# Substitutions in a minibinder against rice salt stress-induced protein

The target is salt stress-induced protein from Oryza sativa subsp. indica.

Target sequence: TLVKIGLWGGNGGSAQDISVPPKKLLGVTIYSSDAIRSIAFNYIGVDGQEYAIGPWGGGEGTSTEIKLGSSEHIKEISGTHGPVYDLADIVTYLKIVTSANNTYEAGVPNGKEFSIPLQDSGHVVGFFGRSGTLIDAIGIYVHP

Starting binder sequence: QNVYEFIEQLPGDLQAAMREALEGKEDGAIEKAIEALANSDDPDFRQAAQLLQRQVELQKANGDEYNRLILQQFLTLQLLQLREKYLQ

The predicted pose of the binder on its target:
Amino acid sequence: TLVKIGLWGGNGGSAQDISVPPKKLLGVTIYSSDAIRSIAFNYIGVDGQEYAIGPWGGGEGTSTEIKLGSSEHIKEISGTHGPVYDLADIVTYLKIVTSANNTYEAGVPNGKEFSIPLQDSGHVVGFFGRSGTLIDAIGIYVHP
Amino acid sequence: QNVYEFIEQLPGDLQAAMREALEGKEDGAIEKAIEALANSDDPDFRQAAQLLQRQVELQKANGDEYNRLILQQFLTLQLLQLREKYLQ
Repeated sequence: TLVKIGLWGGNGGSAQDISVPPKKLLGVTIYSSDAIRSIAFNYIGVDGQEYAIGPWGGGEGTSTEIKLGSSEHIKEISGTHGPVYDLADIVTYLKIVTSANNTYEAGVPNGKEFSIPLQDSGHVVGFFGRSGTLIDAIGIYVHP
Repeated sequence: QNVYEFIEQLPGDLQAAMREALEGKEDGAIEKAIEALANSDDPDFRQAAQLLQRQVELQKANGDEYNRLILQQFLTLQLLQLREKYLQ
């Protein structure tokens, strides 16, 4: 059973999503400055195949790379969205906490906050959103 | 979908509150669901109430209009996590 939660952010850019339902997230790469500029991720689908998604958005900026261990999963995601670079509503900051208590941050907190902590066996396994040259909005796929 | 199968197994007053929160259009339905969960004898249901209440409080702190869809998505997640504890 897969749950989608989102979106947080603005209505700019173009919709981005995945077609094969995710089963296991393998890694996430984020480029950021004062905003989240791009996100890419790879996952194992319900069909057993690996999919490399993105990058959505533009490049450049600081790279944050998350490589999840075989028993490691994302148990919490939070961030902010709001005005930046004369744009009305962009994802400005992301924070990701794994089951191994590794913490990854990208961007600079600014704007309205969102936070999704997961209980027990809950895993973030994928993403959807909106992007142009930056990440306008983000949503998550969760296995409970 | 599968969340409704779990809802069918809940006590009647809790079941009704969950259905109203996920299906209803009435303002305040999420808050009533929080109250029903918080009154449960089961601490896992009470924790779900606390987490959903924090989502409501976050939306208020942001000054945004009430985002029923995200609250319903989060409630669905909470119920499915409770199902994993009860049906396994």

All structures and effects on binding described here are computed predictions, not laboratory measurements.

## N2L + D64S + Q73V

Binder Asn2 grazes target Thr1, and Asp64 forms a salt bridge with target Lys112. Binder Gln73 hydrogen-bonds to the target backbone at Lys4 and Gly6.

With these substitutions, the modelled complex seems far more loosely bound. No reliable pose emerges, so lost polar contacts are only a possible cause.

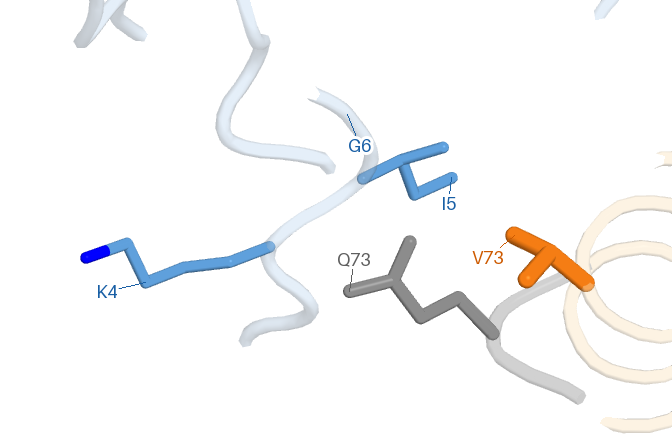
Q73V beside target Lys4, Ile5 and Gly6, with the old side chain gray, the new one orange and target residues blue. Dashes in these pictures mark polar contacts in a single prediction; only those that persist from model to model count as bonds in the text.

## Q73I + L80F + K85Y

Besides Gln73, this variant replaces binder Leu80, which rests on target Thr1 and Pro144, and Lys85, which pairs with target Asp120.

Introducing these substitutions sharply decreases predicted affinity. The binder's placement is uncertain, but isoleucine's side chain cannot supply glutamine's hydrogen bonds.

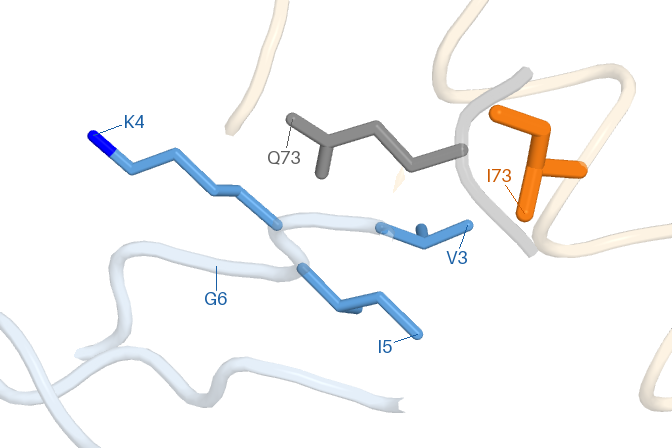
Q73I beside target Val3 through Gly6.

## L71A + Q73G + F74Y

In binder helix 5, Leu71 has no steady contact, Gln73 bonds to the target backbone, and Phe74 lies against target Ile116.

This variant is predicted to engage the target less strongly than the starting design. Tyr74 adds a hydrogen bond to target Pro117's backbone, but Gly73 loses glutamine's bonds and may destabilize the helix.

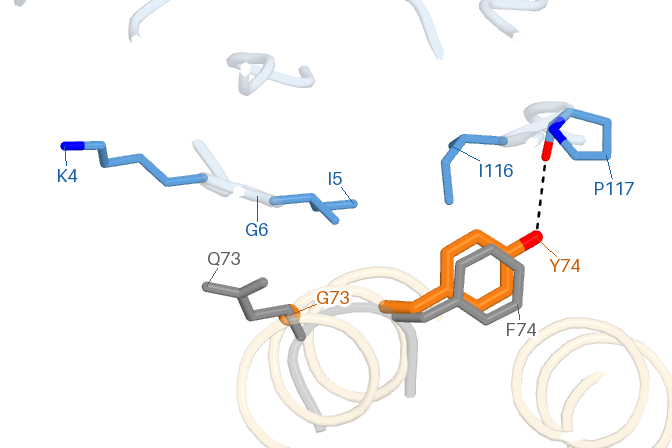
Q73G + F74Y near target Lys4, Gly6, Ile116 and Pro117.

## G28E + L69T + Q81N

Binder Gly28 has no steady contact, and Leu69 grazes target Gly6. Gln81 bonds to target Gln119's backbone and touches Pro144.

Predicted binding is essentially unaffected, and the starting design stays. Asn81 keeps the backbone bond and adds one to target Gln119's side chain, perhaps offsetting lost packing.

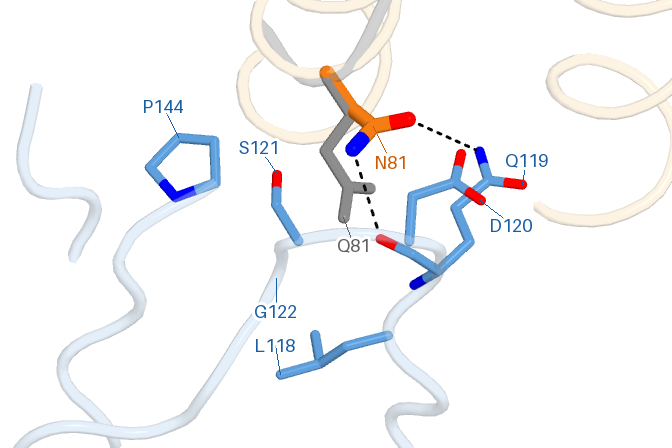
Q81N near target Gln119 and Pro144.

## Q47E + Q55V + L80I

In binder helix 4, Gln47 bonds to target Gln119, and Gln55 to target Ser115's backbone. Leu80 touches target Thr1 and Pro144.

Binding drops, per the model. Ile80 keeps its partners and Val55 meets target Ile116 and Pro117, but both glutamines' bonds disappear, as does binder Lys85's salt bridge. The added packing apparently cannot compensate.

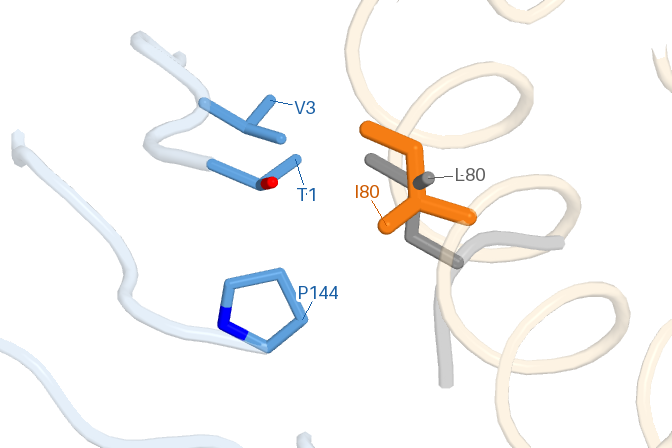
L80I beside target Thr1, Val3 and Pro144.

## Q47L + D64Q + Q73F

Binder Gln47, Asp64 and Gln73 make polar contacts with target Gln119, Lys112 and the backbone around Ile5, respectively.

The prediction flags a steep fall in affinity. No dependable pose results, plausibly because widely separated anchors vanish together.

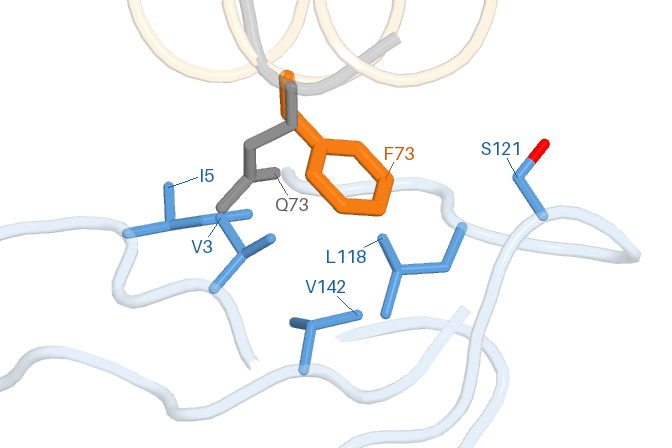
Q73F near target Val3, Ile5, Leu118 and Val142, with the old binder overlaid on the new pose.

## L58R + N62Q + I70Y

Binder Leu58 covers target Glu113 through Ser115, Asn62 bonds to target Glu113's backbone, and Ile70 sits against target Gly6 and Trp8.

The modelled complex seems much more loosely bound. Its geometry is unresolved, though the larger side chains may crowd the interface.

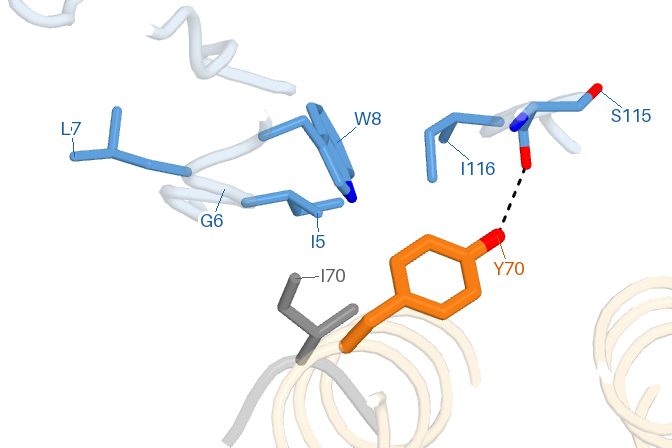
I70Y near target Gly6, Trp8 and Ser115.

## L58Y + R83H + K85D

Binder Leu58 lies along target Glu113 through Ser115, Arg83 brushes target Thr1, and Lys85 pairs with target Asp120.

These substitutions greatly decrease predicted affinity. Tyr58 packs only against target Ser115, and the salt bridge disappears. Target Asp120 may repel the binder's new Asp85.

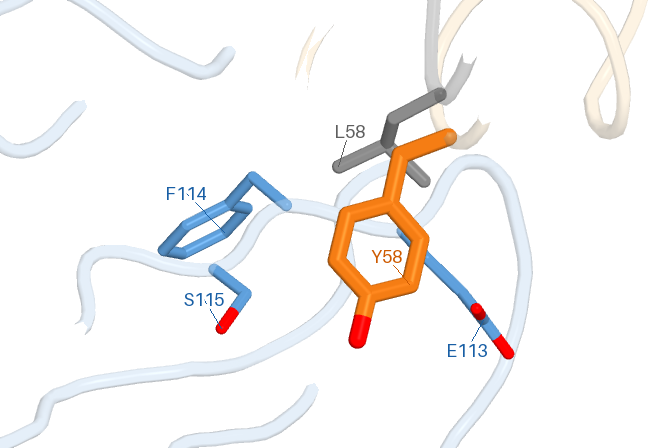
L58Y beside target Glu113, Phe114 and Ser115.

## I30V + L51Q + L58R

Binder Ile30 has no steady contact, Leu51 touches target Gln119, and Leu58 covers target Glu113 through Ser115.

This variant is predicted to engage far less strongly than the starting design. Arg58 bonds to target Ser115's backbone, but Gln51 makes little contact, and the bonds from binder Gln81 and Lys85 vanish. Loosening around target Gln119 may outweigh the gain.

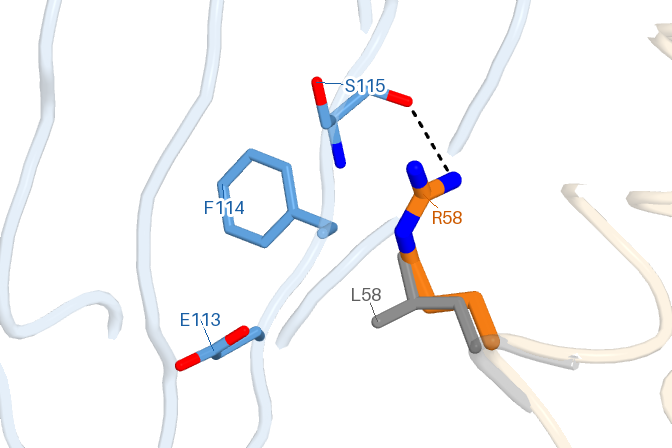
L58R beside target Glu113, Phe114 and Ser115.

## N62Q + I70Y + F74L

Binder Asn62 contacts target Lys112 and Glu113, Ile70 meets target Gly6 and Trp8, and Phe74 meets target Ile116.

Predicted binding is much worse. Gln62 keeps its partners, Tyr70 bonds to target Ser115's backbone in place of binder Gln55, and Leu74 shifts to target Pro117. The rearranged surface probably fits less well.

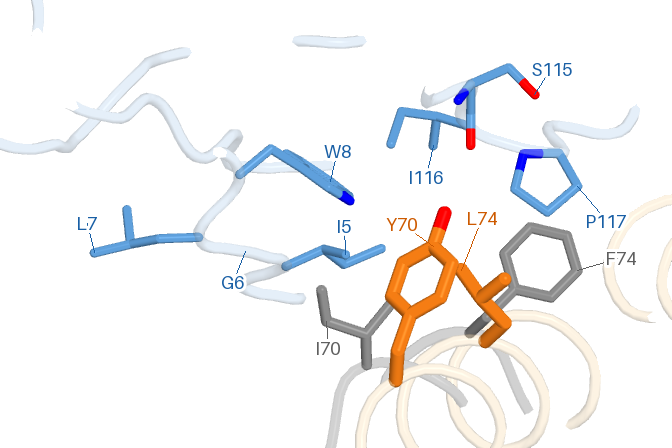
I70Y + F74L near target Trp8, Ser115, Ile116 and Pro117.

## N62A + I70V + L77Y

Binder Asn62 bonds to target Glu113, Ile70 touches target Gly6 and Trp8, and Leu77 nestles among target Ile5, Val142 and Pro144.

Binding falls in the model. Val70 keeps its partners, and Tyr77 leaves target Ile5 and bonds to Gln119's backbone. Ala62 cannot retain asparagine's hydrogen bond, which may contribute.

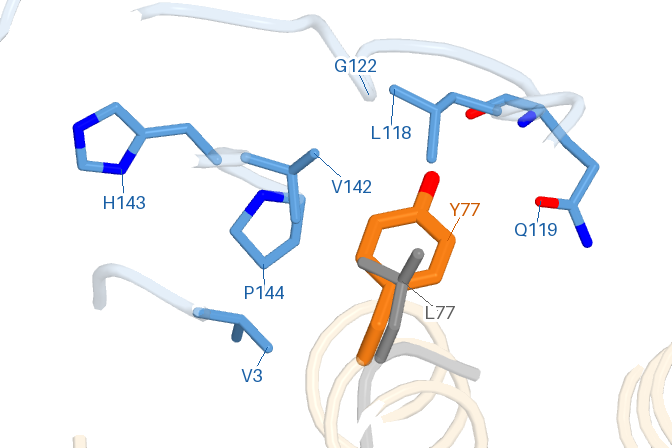
L77Y near target Leu118, Gln119, Val142 and Pro144.

## Y66G + N67D + F74Y

Binder loop residues Tyr66 and Asn67 have no steady contacts, while Phe74 rests on target Ile116.

Predicted affinity goes up, making this the best design so far. Tyr74 keeps the packing and bonds to target Pro117's backbone, while binder Ile70 gains contact with target Ile5. The hydroxyl may help, but F74Y also appeared in a weaker variant alongside Q73G, and the loop substitutions could matter too.

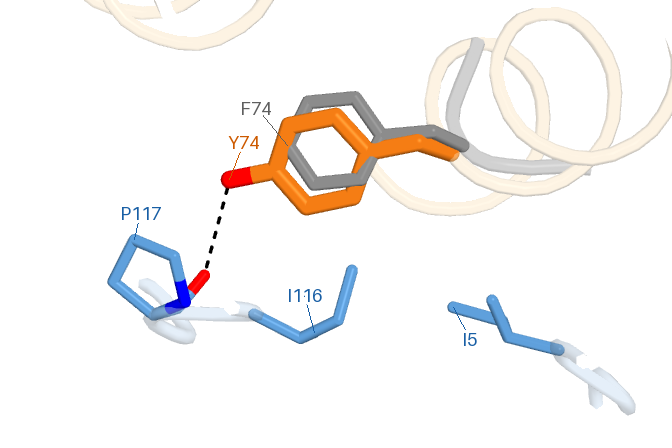
F74Y beside target Ile5, Ile116 and Pro117.

## I70M + Q78E + Q81W

In the updated binder, Ile70 touches target Ile5, Gly6 and Trp8, while Gln78 and Gln81 bond to target Gln119.

The modelled complex seems more loosely bound. Glu78 keeps its bond, but Met70 loses target Ile5, and binder Trp81 and Tyr74 make no bonds to the target backbone. These losses plausibly explain the decline.

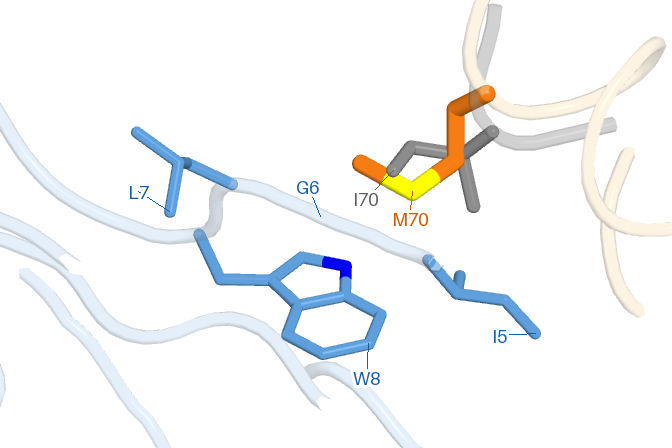
I70M beside target Ile5 through Trp8.

## Q73N + Q78Y + E84W

Binder Gln73 bonds to target Gly6's backbone and Gln78 to target Gln119, while Glu84 has no steady partner.

Introducing these substitutions sharply lowers predicted affinity. Asn73 bonds to target Lys4 instead, and Trp84 finds no lasting contact. Tyr78 takes over Tyr74's bond to target Pro117, suggesting that the binder's tyrosines compete.

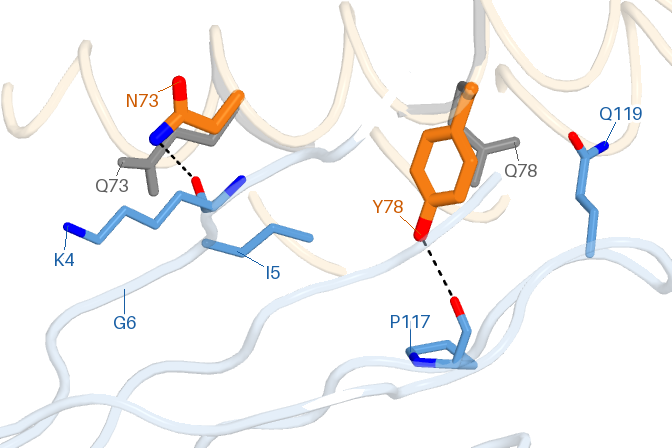
Q73N + Q78Y near target Lys4, Gly6, Pro117 and Gln119.

## D64T + Y74I + T76I

Binder Asp64 pairs with target Lys112, Tyr74 holds target Ile116 and Pro117, and Thr76 has no steady contact.

This variant is predicted to engage far less strongly than the best design so far. Ile74 meets target Ile5 and Pro117, and Ile76 grazes target Val3. These nonpolar contacts probably cannot replace the lost salt bridge and hydroxyl bond.

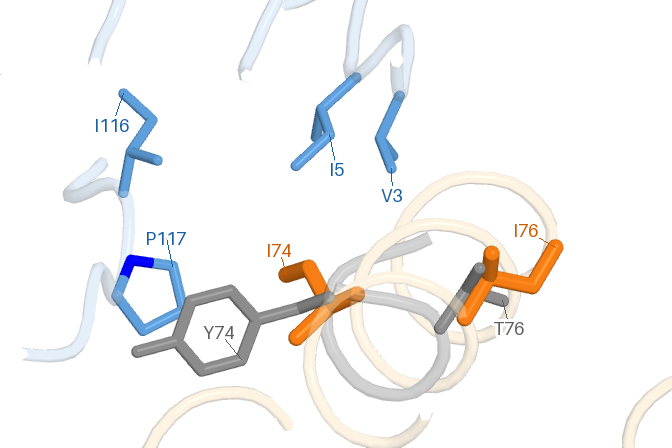
Y74I + T76I near target Val3, Ile5, Ile116 and Pro117.

## L52M + L58I + Q81N

Binder Leu52 has no steady contact, Leu58 covers target Glu113 through Ser115, and Gln81 contacts target Gln119 and Pro144.

Predicted binding is slightly better, and all three substitutions carry forward. Met52 stays out of steady contact, Ile58 only skims the target, and Asn81 just packs against target Pro144. The contacts do not explain the gain.

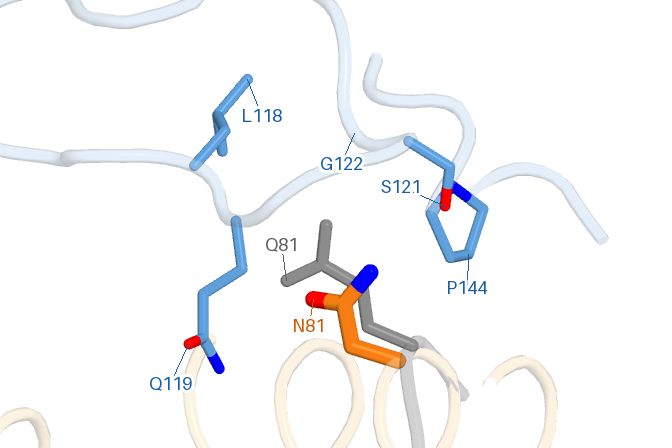
Q81N near target Leu118, Gln119 and Pro144.

## I58Q + Y74S + L80Y

Binder Ile58 skims target Glu113 and Ser115, Tyr74 holds target Ile116 and Pro117, and Leu80 touches target Thr1 and Pro144.

Binding drops steeply, per the model. Gln58 bonds to target Ser115's backbone and Tyr80 reaches target Val3, but Ser74 makes little contact. Losing the ring and its hydrogen bond is a likely cost.

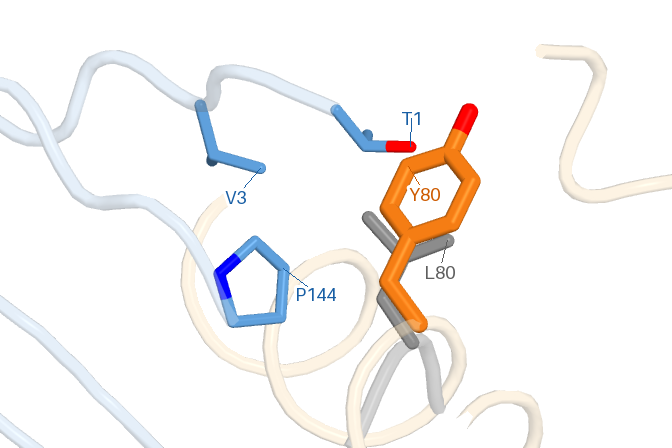
L80Y beside target Thr1, Val3 and Pro144.

## Q50E + L82I + L87Q

Binder Gln50, in helix 4, and Leu82 and Leu87, in helix 5, lack steady target contacts.

Predicted affinity rises, and this becomes the best design so far. The new residues also lack steady contacts. Binder Asn81 gains a bond to target Gln119's backbone while binder Gln78 loses its bond, so the benefit may be indirect.

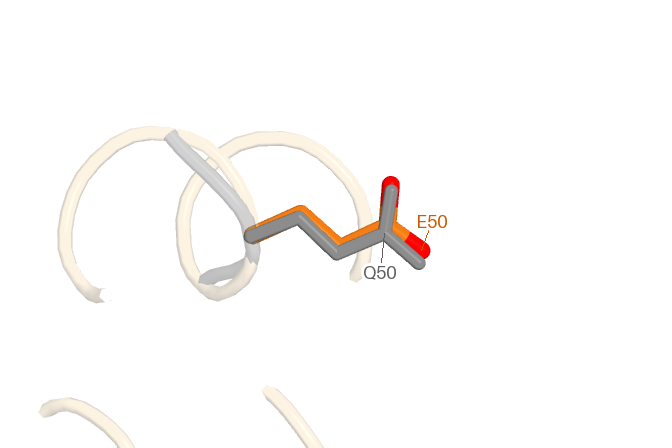
Q50E, with no target residue close enough to draw.

## Q47K + I58L + N81Q

Binder Gln47 and Asn81 bond to target Gln119, while Ile58 skims target Glu113 and Ser115.

The modelled complex seems slightly more loosely bound. Leu58 and Gln81 recover packing, but Lys47 touches target Gln119 without bonding, and binder Arg83 loses a bond to target Thr1. Those losses may tip the balance.

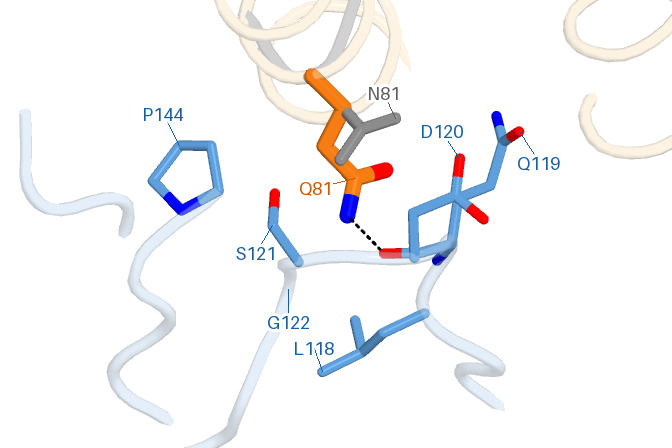
N81Q near target Gln119 and Pro144.

## The resulting design

The overall best design carries Q50E + L52M + L58I + Y66G + N67D + F74Y + Q81N + L82I + L87Q. It is predicted to bind far better than the start, with a confidently modelled interface.

Final sequence: QNVYEFIEQLPGDLQAAMREALEGKEDGAIEKAIEALANSDDPDFRQAAELMQRQVEIQKANGDEGDRLILQQYLTLQLLNIREKYQQ

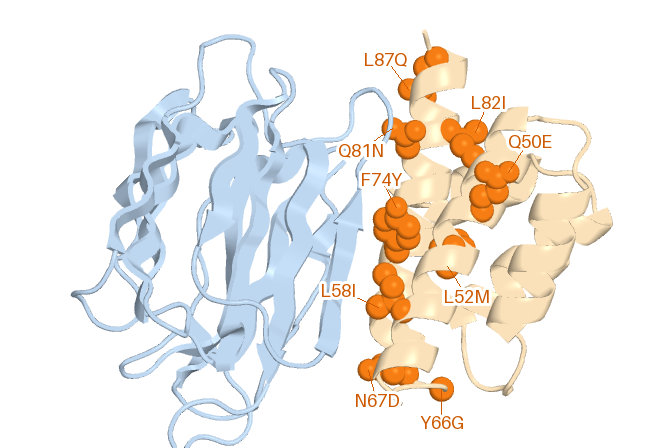
The final complex, with the target pale blue, the binder pale orange and side chains that differ from the start as orange spheres.

## What this target wants from a binder

No substitution was tested alone, so each preference is an inference. The predictions favor side chains that hydrogen-bond to the target's exposed backbone: binder Gln73 to Gly6, Tyr74 to Pro117, Gln55 to Ser115, Asn62 to Glu113 and Asn81 to Gln119. Binder Gln47 adds a bond to target Gln119's side chain.

They also favor medium-sized aliphatic residues, with binder Ile70 against target Ile5 and Trp8, Leu77 and Leu80 around target Pro144, and Leu51 against target Gln119. Binder Asp64 and Lys85 supply charges that complement target Lys112 and Asp120. Positions outside the interface deserve attention too, since every improved variant changes at least one.

The predictions disfavor variants that replace binder Gln73, remove the ring at position 74, break either salt bridge, or put aromatic or long polar residues at position 58. New contacts seldom improve predicted binding when established polar ones are lost.